A surface that mixes greasy, polar and charged side chains poses a chemical problem: a binder must cover the hydrocarbon while compensating each polar group for the water it displaces. Here that surface is a largely helical site on an HTH cro/C1-type domain-containing protein from Bacteroidota, and the binder is a nanobody. All the complexes are computer models, so both the structures and the binding outcomes are predicted rather than measured.

Target sequence: MVTIGQTLQKLRESNGVSGSSIAKAAGLSTATYYNVERGYKEASFIVIFRICRFYEISLHEFADIVTPAELERPELTSIRFMEKRKAKLLRLLQEGTSSEGGTP

Starting nanobody: QVQLQESGGGLVQAGGSLRLSCAASAATIIFLRTGWYRQAPGKERAAAAAAWGGRTRYAADSVKGRFTISRDNAKNTVYLQMNSLKPEDTAVYYCAARRFVRRGYEYWGQGTQVTVSS

Folding the sequences together gives this model.
């Protein structure tokens, strides 16, 4: 199972995106973006929102990508901590339920 | 390199149902857009259905209400459930995937034949 930062790395690699390109979209330096991926810096809401806009995915879709991994990290979380992470993801979902990305 | 392998095609009578599977390798399907295309004899390949976030987001008018897409993340597999099949659904069905940042589908399976007899 993976962290949010590891999920962002897999998303970038799977989509063939350079670190500099996604960092620019997120409003971050390239170094800061990689620190987010590595877990040395937390991704703020605005950073996550900008990343989702770059990939043309909704916050709902992003939450679907990360939610099983976050819920299945018991070694890093107490039950209270897991509830806090779930609440954060649900807030992101509620704020990002507008339009969908591309079509076939 | 991303590879897609379809299965589950075959012969079915009109009114029947069939579930196609698309197993992916060398990529995790949740990080891609996926869709199903079909090509009937003598016709151009056309989109049948597409999904985002595990839900069907597009379906051609001829298949709306009859075709749905689901996925199984643990098996890295996308499914096309086809109900109330008609002879005009006879085609080779292709699984396709694209990166989120691309507008066109880049990865294609080899296709699986679906034949619906009357």
């Amino acid at each position: 199972m993976v962290t949010i930062g590891q999920t962002l790395q897999k998303l970038r690699e799977s989509n063939g995106v350079s670190g500099s390109s996604i960092a620019k979209a997120a409003g971050l330096s390239t170094a800061t973006y990689y620190n987010v991926e590595r877990g040395y810096k937390e991704a703020s809401f605005i950073v996550i929102f900008r990343i989702c806009r770059f990939y043309e995915i909704s916050l709902h879709e992003f939450a679907d990508i990360v939610t099983p991994a976050e819920l299945e990290r018991p070694e890093l979380t107490s039950i209270r901590f897991m509830e806090k992470r779930k609440a954060k993801l649900l807030r992101l979902l509620q704020e990002g339920t507008s339009s969908e990305g591309g079509t076939p | 390199q991303v590879q897609l392998q379809e299965s589950g095609g075959g012969l079915v009578q009109a009114g029947g149902s069939l579930r196609l599977s698309c197993a992916a390798s060398a990529a995790t399907i949740i990080f891609l857009r996926t869709g199903w295309y079909r090509q009937a004899p003598g016709k151009e390949r056309a989109a049948a259905a597409a999904a985002w976030g595990g839900r069907t987001r597009y379906a051609a008018d001829s298949v709306k209400g009859r075709f749905t897409i689901s996925r199984d993340n643990a098996k890295n597999t996308v499914y096309l459930q086809m109900n109330s099949l008609k002879p005009e659904d006879t085609a080779v069905y292709y699984c396709a995937a694209r990166r989120f940042v691309r507008r066109g589908y880049e990865y294609w399976g080899q296709g699986t034949q679906v034949t619906v007899s009357s």

Numbering runs sequentially along each chain, with no antibody scheme. Every replacement is in the nanobody, and each variant is compared with the parent sequence, meaning the best design so far.

In CDR2, Trp52 rests against the target's Glu61 and its tail residues Gly102, Thr103 and Pro104. What does p.Trp52Ile do?

Prediction: The modelled interface improves, and this variant becomes the parent sequence. Ile52 packs on target Ile57, Glu61 and Ile65, perhaps because a compact side chain settles more easily onto that hydrophobic patch. Binder Arg55 gains a salt bridge to target Asp64, while binder Arg33 loses one to Glu61.

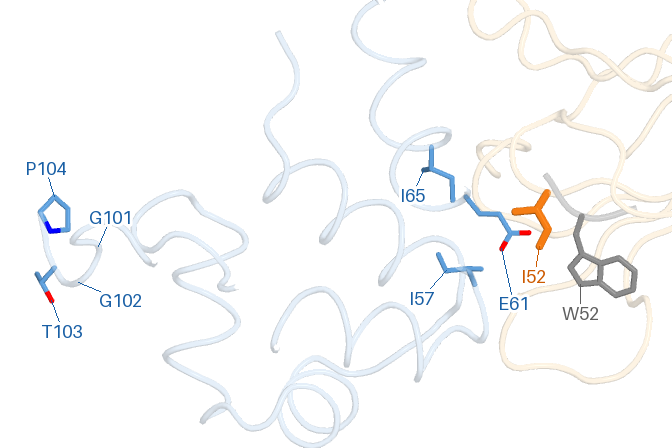
The p.Trp52Ile site, with the old side chain gray, the new one orange, and target residues including Ile57, Glu61 and Ile65 blue. Throughout, dashed lines are the polar contacts of just the one model drawn; a bond that most other predictions lack is treated as absent in the text.

Phe31 in CDR1 covers target Lys10, Leu11, Ser14 and Ile65, and Phe100 in CDR3 covers Leu11, Asn15, Tyr55, Ile57 and Ile65. Both hydrogen-bond to target Asn15 through their backbones. How does p.Phe31Ile with p.Phe100Lys fare?

Prediction: It ranks far worse, with no reliable pose. Removing both rings and adding a charge probably disrupts hydrophobic packing, though their separate costs are unknown.

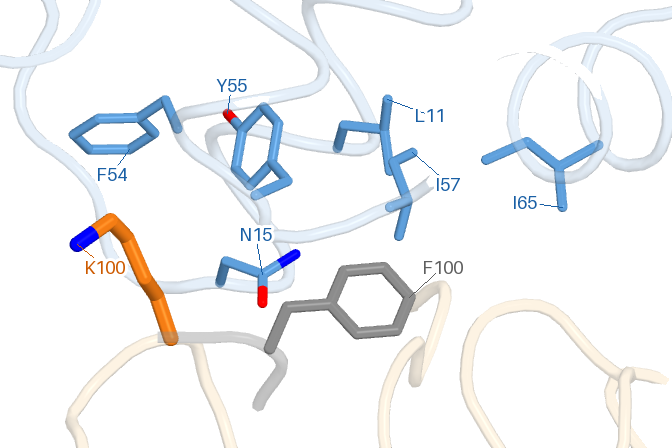
The p.Phe100Lys replacement beside target Leu11, Asn15, Tyr55 and Ile57.

Arg33 in CDR1 now only grazes target Glu56, while Arg57 in CDR2 packs and forms a salt bridge with Glu61. What follows from p.Arg33Tyr plus p.Arg57Lys?

Prediction: By the model, the variant is far less likely to bind, and its placement is uncertain. Lysine keeps the charge without arginine's broad hydrogen-bonding group, but the bulky tyrosine could equally be responsible.

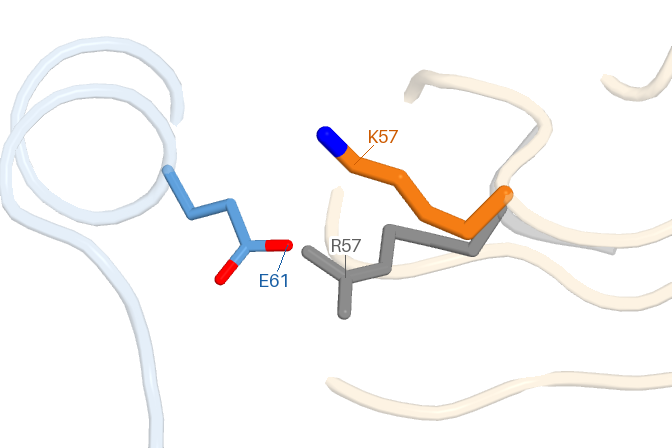
The p.Arg57Lys replacement near target Glu61, with the variant overlaid on the earlier pose.

Phe100 spans the target's Leu11, Asn15, Tyr55, Ile57 and Ile65. What is the effect of p.Phe100Leu?

Prediction: The variant is expected to bind more tightly and is carried forward. Leu100 gives up Leu11 and Ile65 but keeps the other contacts, including the backbone hydrogen bond, and binder Arg103 gains a salt bridge to target Glu56. A smaller hydrophobe may let the loop seat more comfortably.

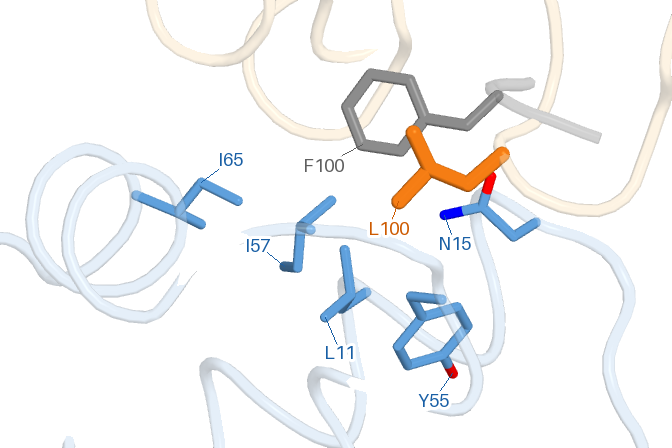
The p.Phe100Leu replacement among target Leu11, Asn15, Tyr55, Ile57 and Ile65.

In this parent sequence, Arg33 hydrogen-bonds to the backbone of target Glu56, and Gly53 in CDR2 brushes Asp64. What happens with p.Arg33Asp and p.Gly53Lys together?

Prediction: The modelled interface deteriorates sharply, leaving no dependable pose. Aspartate would bring negative charge toward an acidic surface, and lysine may crowd the space beside it; either could be at fault.

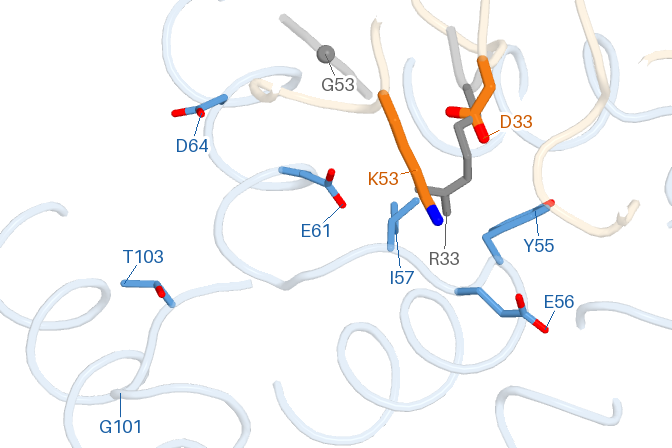
The p.Arg33Asp and p.Gly53Lys replacements near target Glu56, Glu61 and Asp64.

Arg98 in CDR3 makes only glancing contact with target Thr103. Does p.Arg98Lys matter?

Prediction: It ranks worse. Lys98 has no lasting target contact, and binder Arg103 loses its salt bridge to Glu56. The arginine may help organize CDR3.

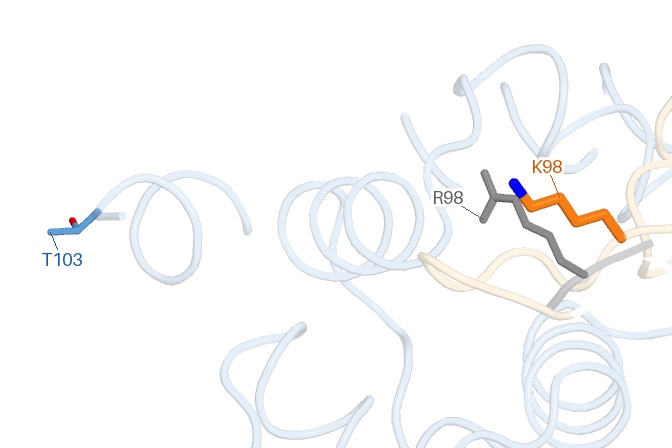
The p.Arg98Lys replacement near target Thr103.

Ile29 in CDR1 has no persistent contact with the target. What comes of p.Ile29Leu?

Prediction: This replacement is predicted to improve binding and is kept. Leu29 also stays clear of the target. Binder Arg55 gains packing on target His60, while framework Arg71 loses a hydrogen bond to the Asp64 backbone. These shifts do not clearly explain the gain.

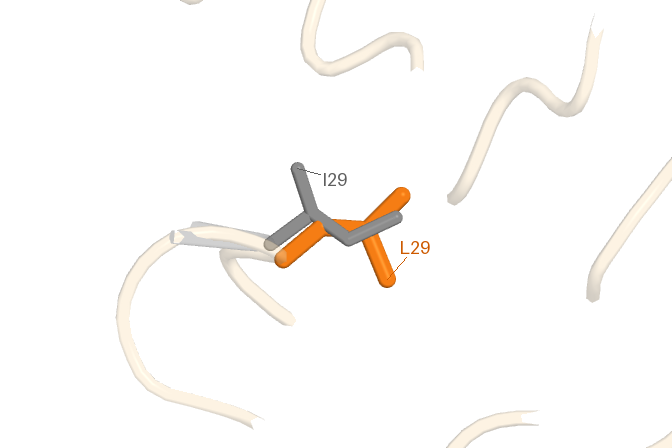
The p.Ile29Leu replacement, with no target residue near enough to draw.

Gly53 lies at the fringe of target Asp64 and Ile65. How does p.Gly53Asn compare?

Prediction: It ranks about level, so the parent sequence stays. Asn53 just reaches target Glu61, and binder Ile52 loses its packing on Ile65. There seems to be room for a small polar group, but no reward.

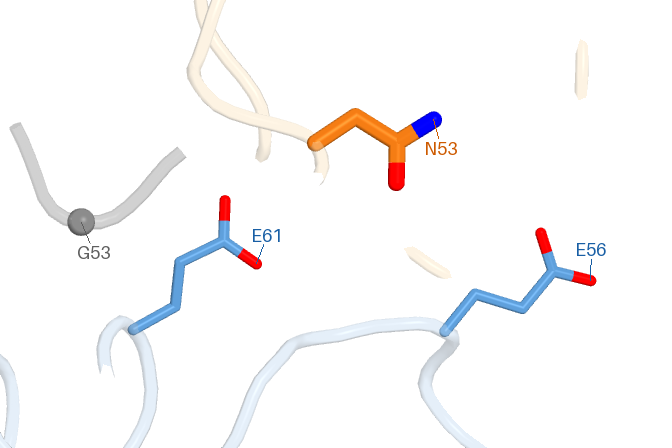
The p.Gly53Asn replacement near target Glu56 and Glu61, with the old binder overlaid on the new pose.

Neither Thr34 in CDR1 nor Arg102 in CDR3 steadily touches the target. What do p.Thr34Val and p.Arg102Ser do together?

Prediction: The variant is more likely to bind, by the model, and both replacements enter the parent sequence. Neither new residue engages the target. Binder Arg71 regains its hydrogen bond to the Asp64 backbone, and Ile52 leaves target Ile65. The benefit may be conformational and cannot be assigned to either replacement.

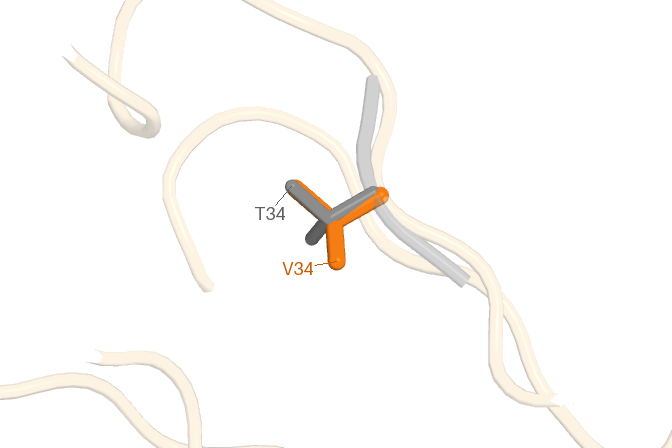
The p.Thr34Val replacement, with no target residue within drawing range.

Arg55 in CDR2 lies along target His60, Glu61 and Asp64, forming a salt bridge with the aspartate. How does p.Arg55Leu rank?

Prediction: Binding is predicted to be essentially unchanged, and the parent sequence is retained. Leu55 packs on the same residues, while binder Arg71 gains a salt bridge to Asp64, which may offset the lost one.

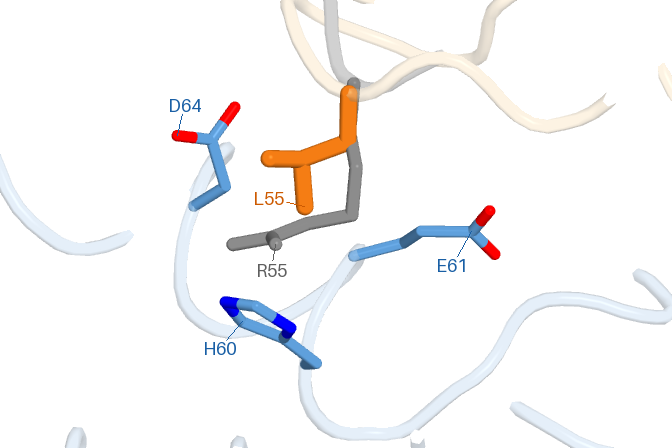
The p.Arg55Leu replacement beside target His60, Glu61 and Asp64, with the old binder overlaid on the new pose.

Phe31 packs on target Lys10, Leu11, Ser14 and Ile65. What results from p.Phe31Val?

Prediction: The model expects weaker binding. Val31 keeps Lys10, Leu11 and the backbone hydrogen bond to Asn15 but loses Ser14 and Ile65, and binder Thr28 gains contact with Lys10. Valine appears too short to fill the ring's place.

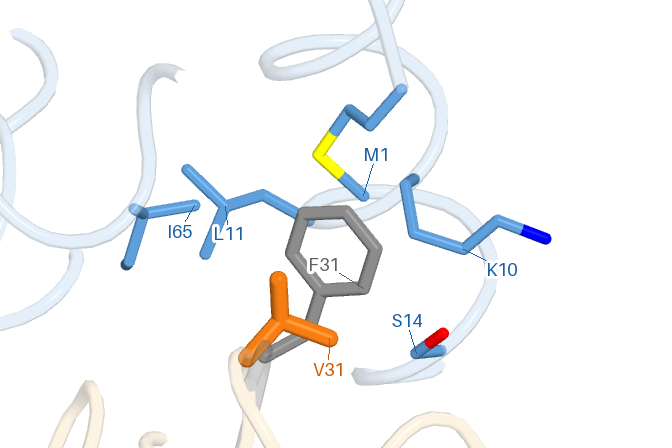
The p.Phe31Val replacement near target Lys10, Leu11, Ser14 and Ile65, with the old binder overlaid on the new pose.

Phe31 occupies that same patch, and Arg99 in CDR3 leans on target Asn15. What about p.Phe31Tyr with p.Arg99Tyr?

Prediction: The pair is predicted to impair binding. Tyr31 keeps the phenylalanine's contacts, Tyr99 touches Ser14 as well as Asn15, and binder Ala47, Ala50 and Tyr58 meet target Pro104. The added contacts do not explain the decline, and neither tyrosine can be singled out.

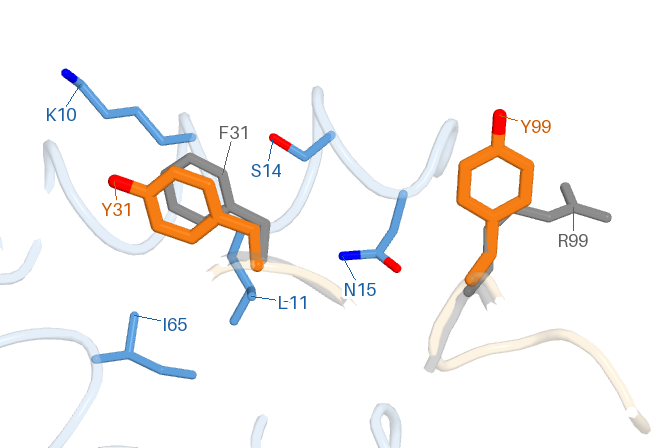
The p.Phe31Tyr and p.Arg99Tyr replacements near target Leu11, Ser14 and Asn15, with the old binder overlaid on the new pose.

Next to Phe31 and its patch around target Leu11, Leu32 skims Ser14 and Asn15. How does CDR1 respond to p.Phe31Gly plus p.Leu32Pro?

Prediction: The variant ranks far worse and has no trustworthy pose. Glycine removes the ring's packing and proline restricts the backbone, so either or both could unseat the loop.

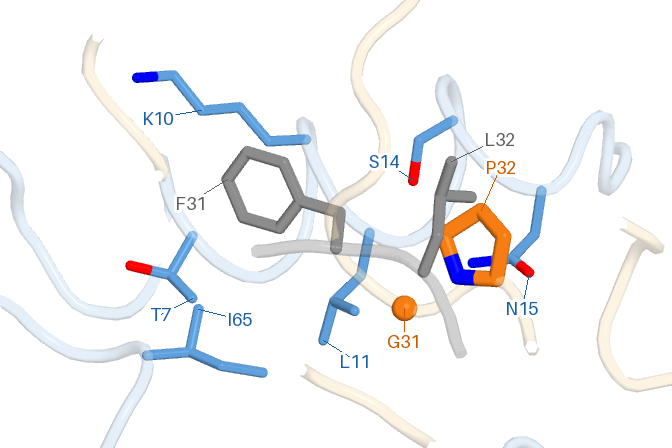
The p.Phe31Gly and p.Leu32Pro replacements beside target Lys10, Leu11, Ser14 and Asn15.

Leu100 packs on target Asn15, Tyr55 and Ile57, and shares Asn15 with Phe31 as a backbone hydrogen-bond partner. What is the outcome of p.Phe31Tyr with p.Leu100Ile?

Prediction: The modelled interface deteriorates. Both new residues preserve their predecessors' contacts, though binder Val101 loses target Phe54. The added hydroxyl or the shifted branch point may fit less well; both tyrosine-31 variants rank worse, but neither isolates that replacement.

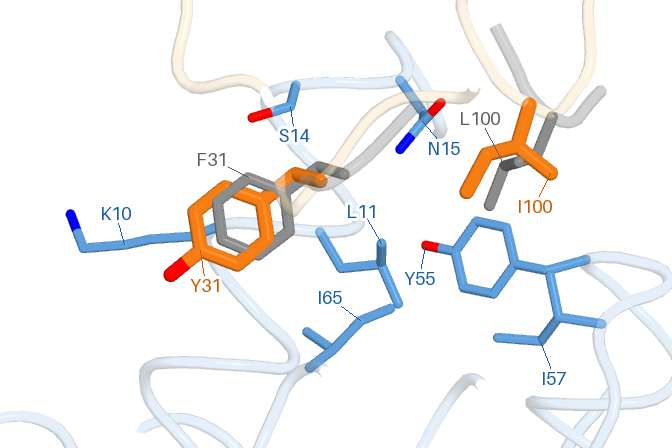
The p.Phe31Tyr and p.Leu100Ile replacements among target Leu11, Asn15, Tyr55 and Ile57.

Leu100 sits against target Asn15, Tyr55 and Ile57, close to Glu56. What does p.Leu100Lys do alone?

Prediction: The variant is predicted to bind much more weakly. Lys100 keeps Asn15 and Tyr55 and gains a salt bridge to Glu56 and a hydrogen bond to the Phe54 backbone. However, it leaves Ile57, and binder Val101 loses Phe54 and Tyr55. The polar gains apparently cannot repay the lost hydrophobic packing.

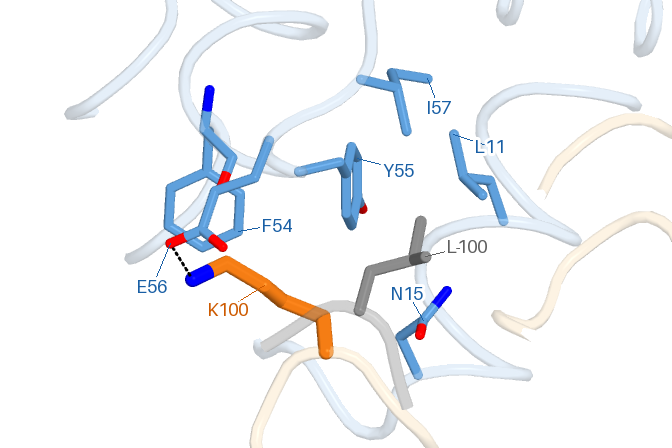
The p.Leu100Lys replacement near target Phe54, Tyr55, Glu56 and Ile57.

The ring of Phe31 touches target Leu11 and Ile65, along with Lys10 and Ser14. How does p.Phe31Arg fare?

Prediction: Binding becomes far less likely, by the model, and no pose is well defined. A positive charge probably suits neither the hydrophobic residues nor the neighboring target Lys10.

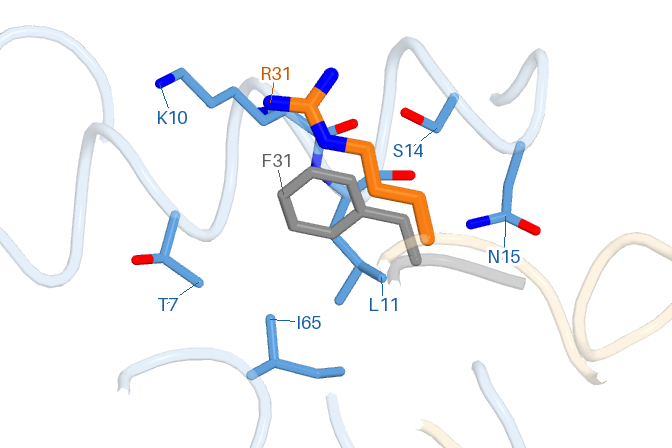
The p.Phe31Arg replacement near target Lys10, Leu11 and Ile65, with the variant overlaid on the earlier pose.

Arg99 packs against target Asn15. What follows from p.Arg99Ile?

Prediction: It ranks far worse. Ile99 still packs on Asn15, so the contacts offer no explanation. A long, flexible, polar side chain may suit this position or the loop's shape better.

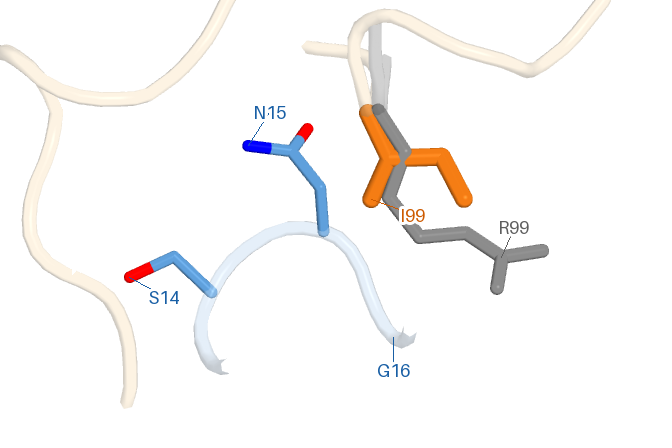
The p.Arg99Ile replacement beside target Ser14, Asn15 and Gly16.

Leu100 covers target Asn15, Tyr55 and Ile57. What is the effect of p.Leu100Trp?

Prediction: The replacement is predicted to impair binding severely. Trp100 keeps those contacts and the backbone hydrogen bond and adds Leu11 and Ile65, much like the original phenylalanine. Since leucine outranks both, extra bulk here may strain the fit.

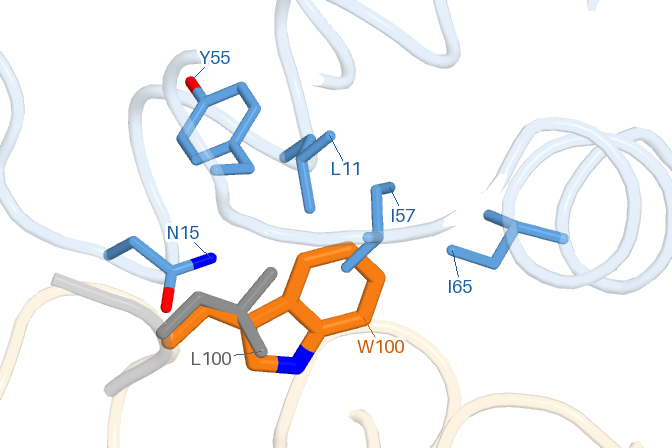
The p.Leu100Trp replacement among target Leu11, Asn15, Tyr55, Ile57 and Ile65.

The best design overall carries p.Ile29Leu, p.Thr34Val, p.Trp52Ile, p.Phe100Leu and p.Arg102Ser. It ranks far better than the starting nanobody, and its interface is modelled with confidence.

Final nanobody: QVQLQESGGGLVQAGGSLRLSCAASAATLIFLRVGWYRQAPGKERAAAAAAIGGRTRYAADSVKGRFTISRDNAKNTVYLQMNSLKPEDTAVYYCAARRLVSRGYEYWGQGTQVTVSS

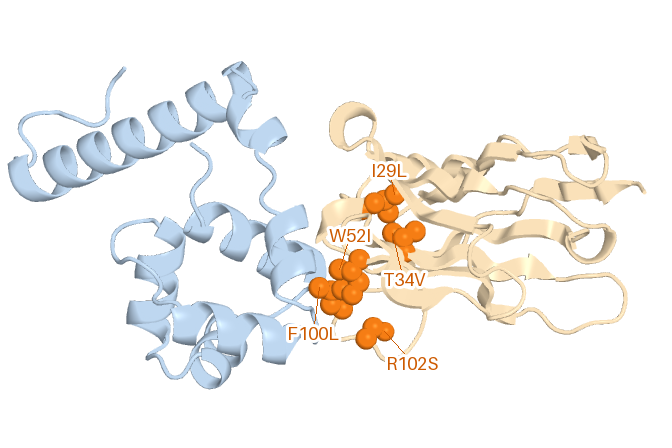
The whole final complex, with the target pale blue, the binder pale orange and side chains that differ from the start as orange spheres.

For this target, the predictions favor closely fitted hydrophobic side chains, with backbone hydrogen bonds from binder positions 31 and 100 to target Asn15. They prefer phenylalanine at 31 over target Leu11 and Ile65, leucine at 100 against Tyr55 and Ile57, and isoleucine at 52 against Ile57 and Glu61. Binder Ile30 adds packing on target Ile65, and Val101 on Val17, Phe54 and Tyr55.

Along the acidic edge, binder Arg57 pairs with target Glu61, and Arg55 and Arg71 engage Asp64, although leucine serves about as well at 55. The predictions also favor keeping Arg98 and Arg99, and more tentatively Arg33 and Arg57, which change only in paired variants. Leu29 and the combination of Val34 and Ser102 appear to help without touching the target. They disfavor a small or positively charged side chain at 31, lysine or a large ring at 100, and trading hydrophobic packing for a salt bridge.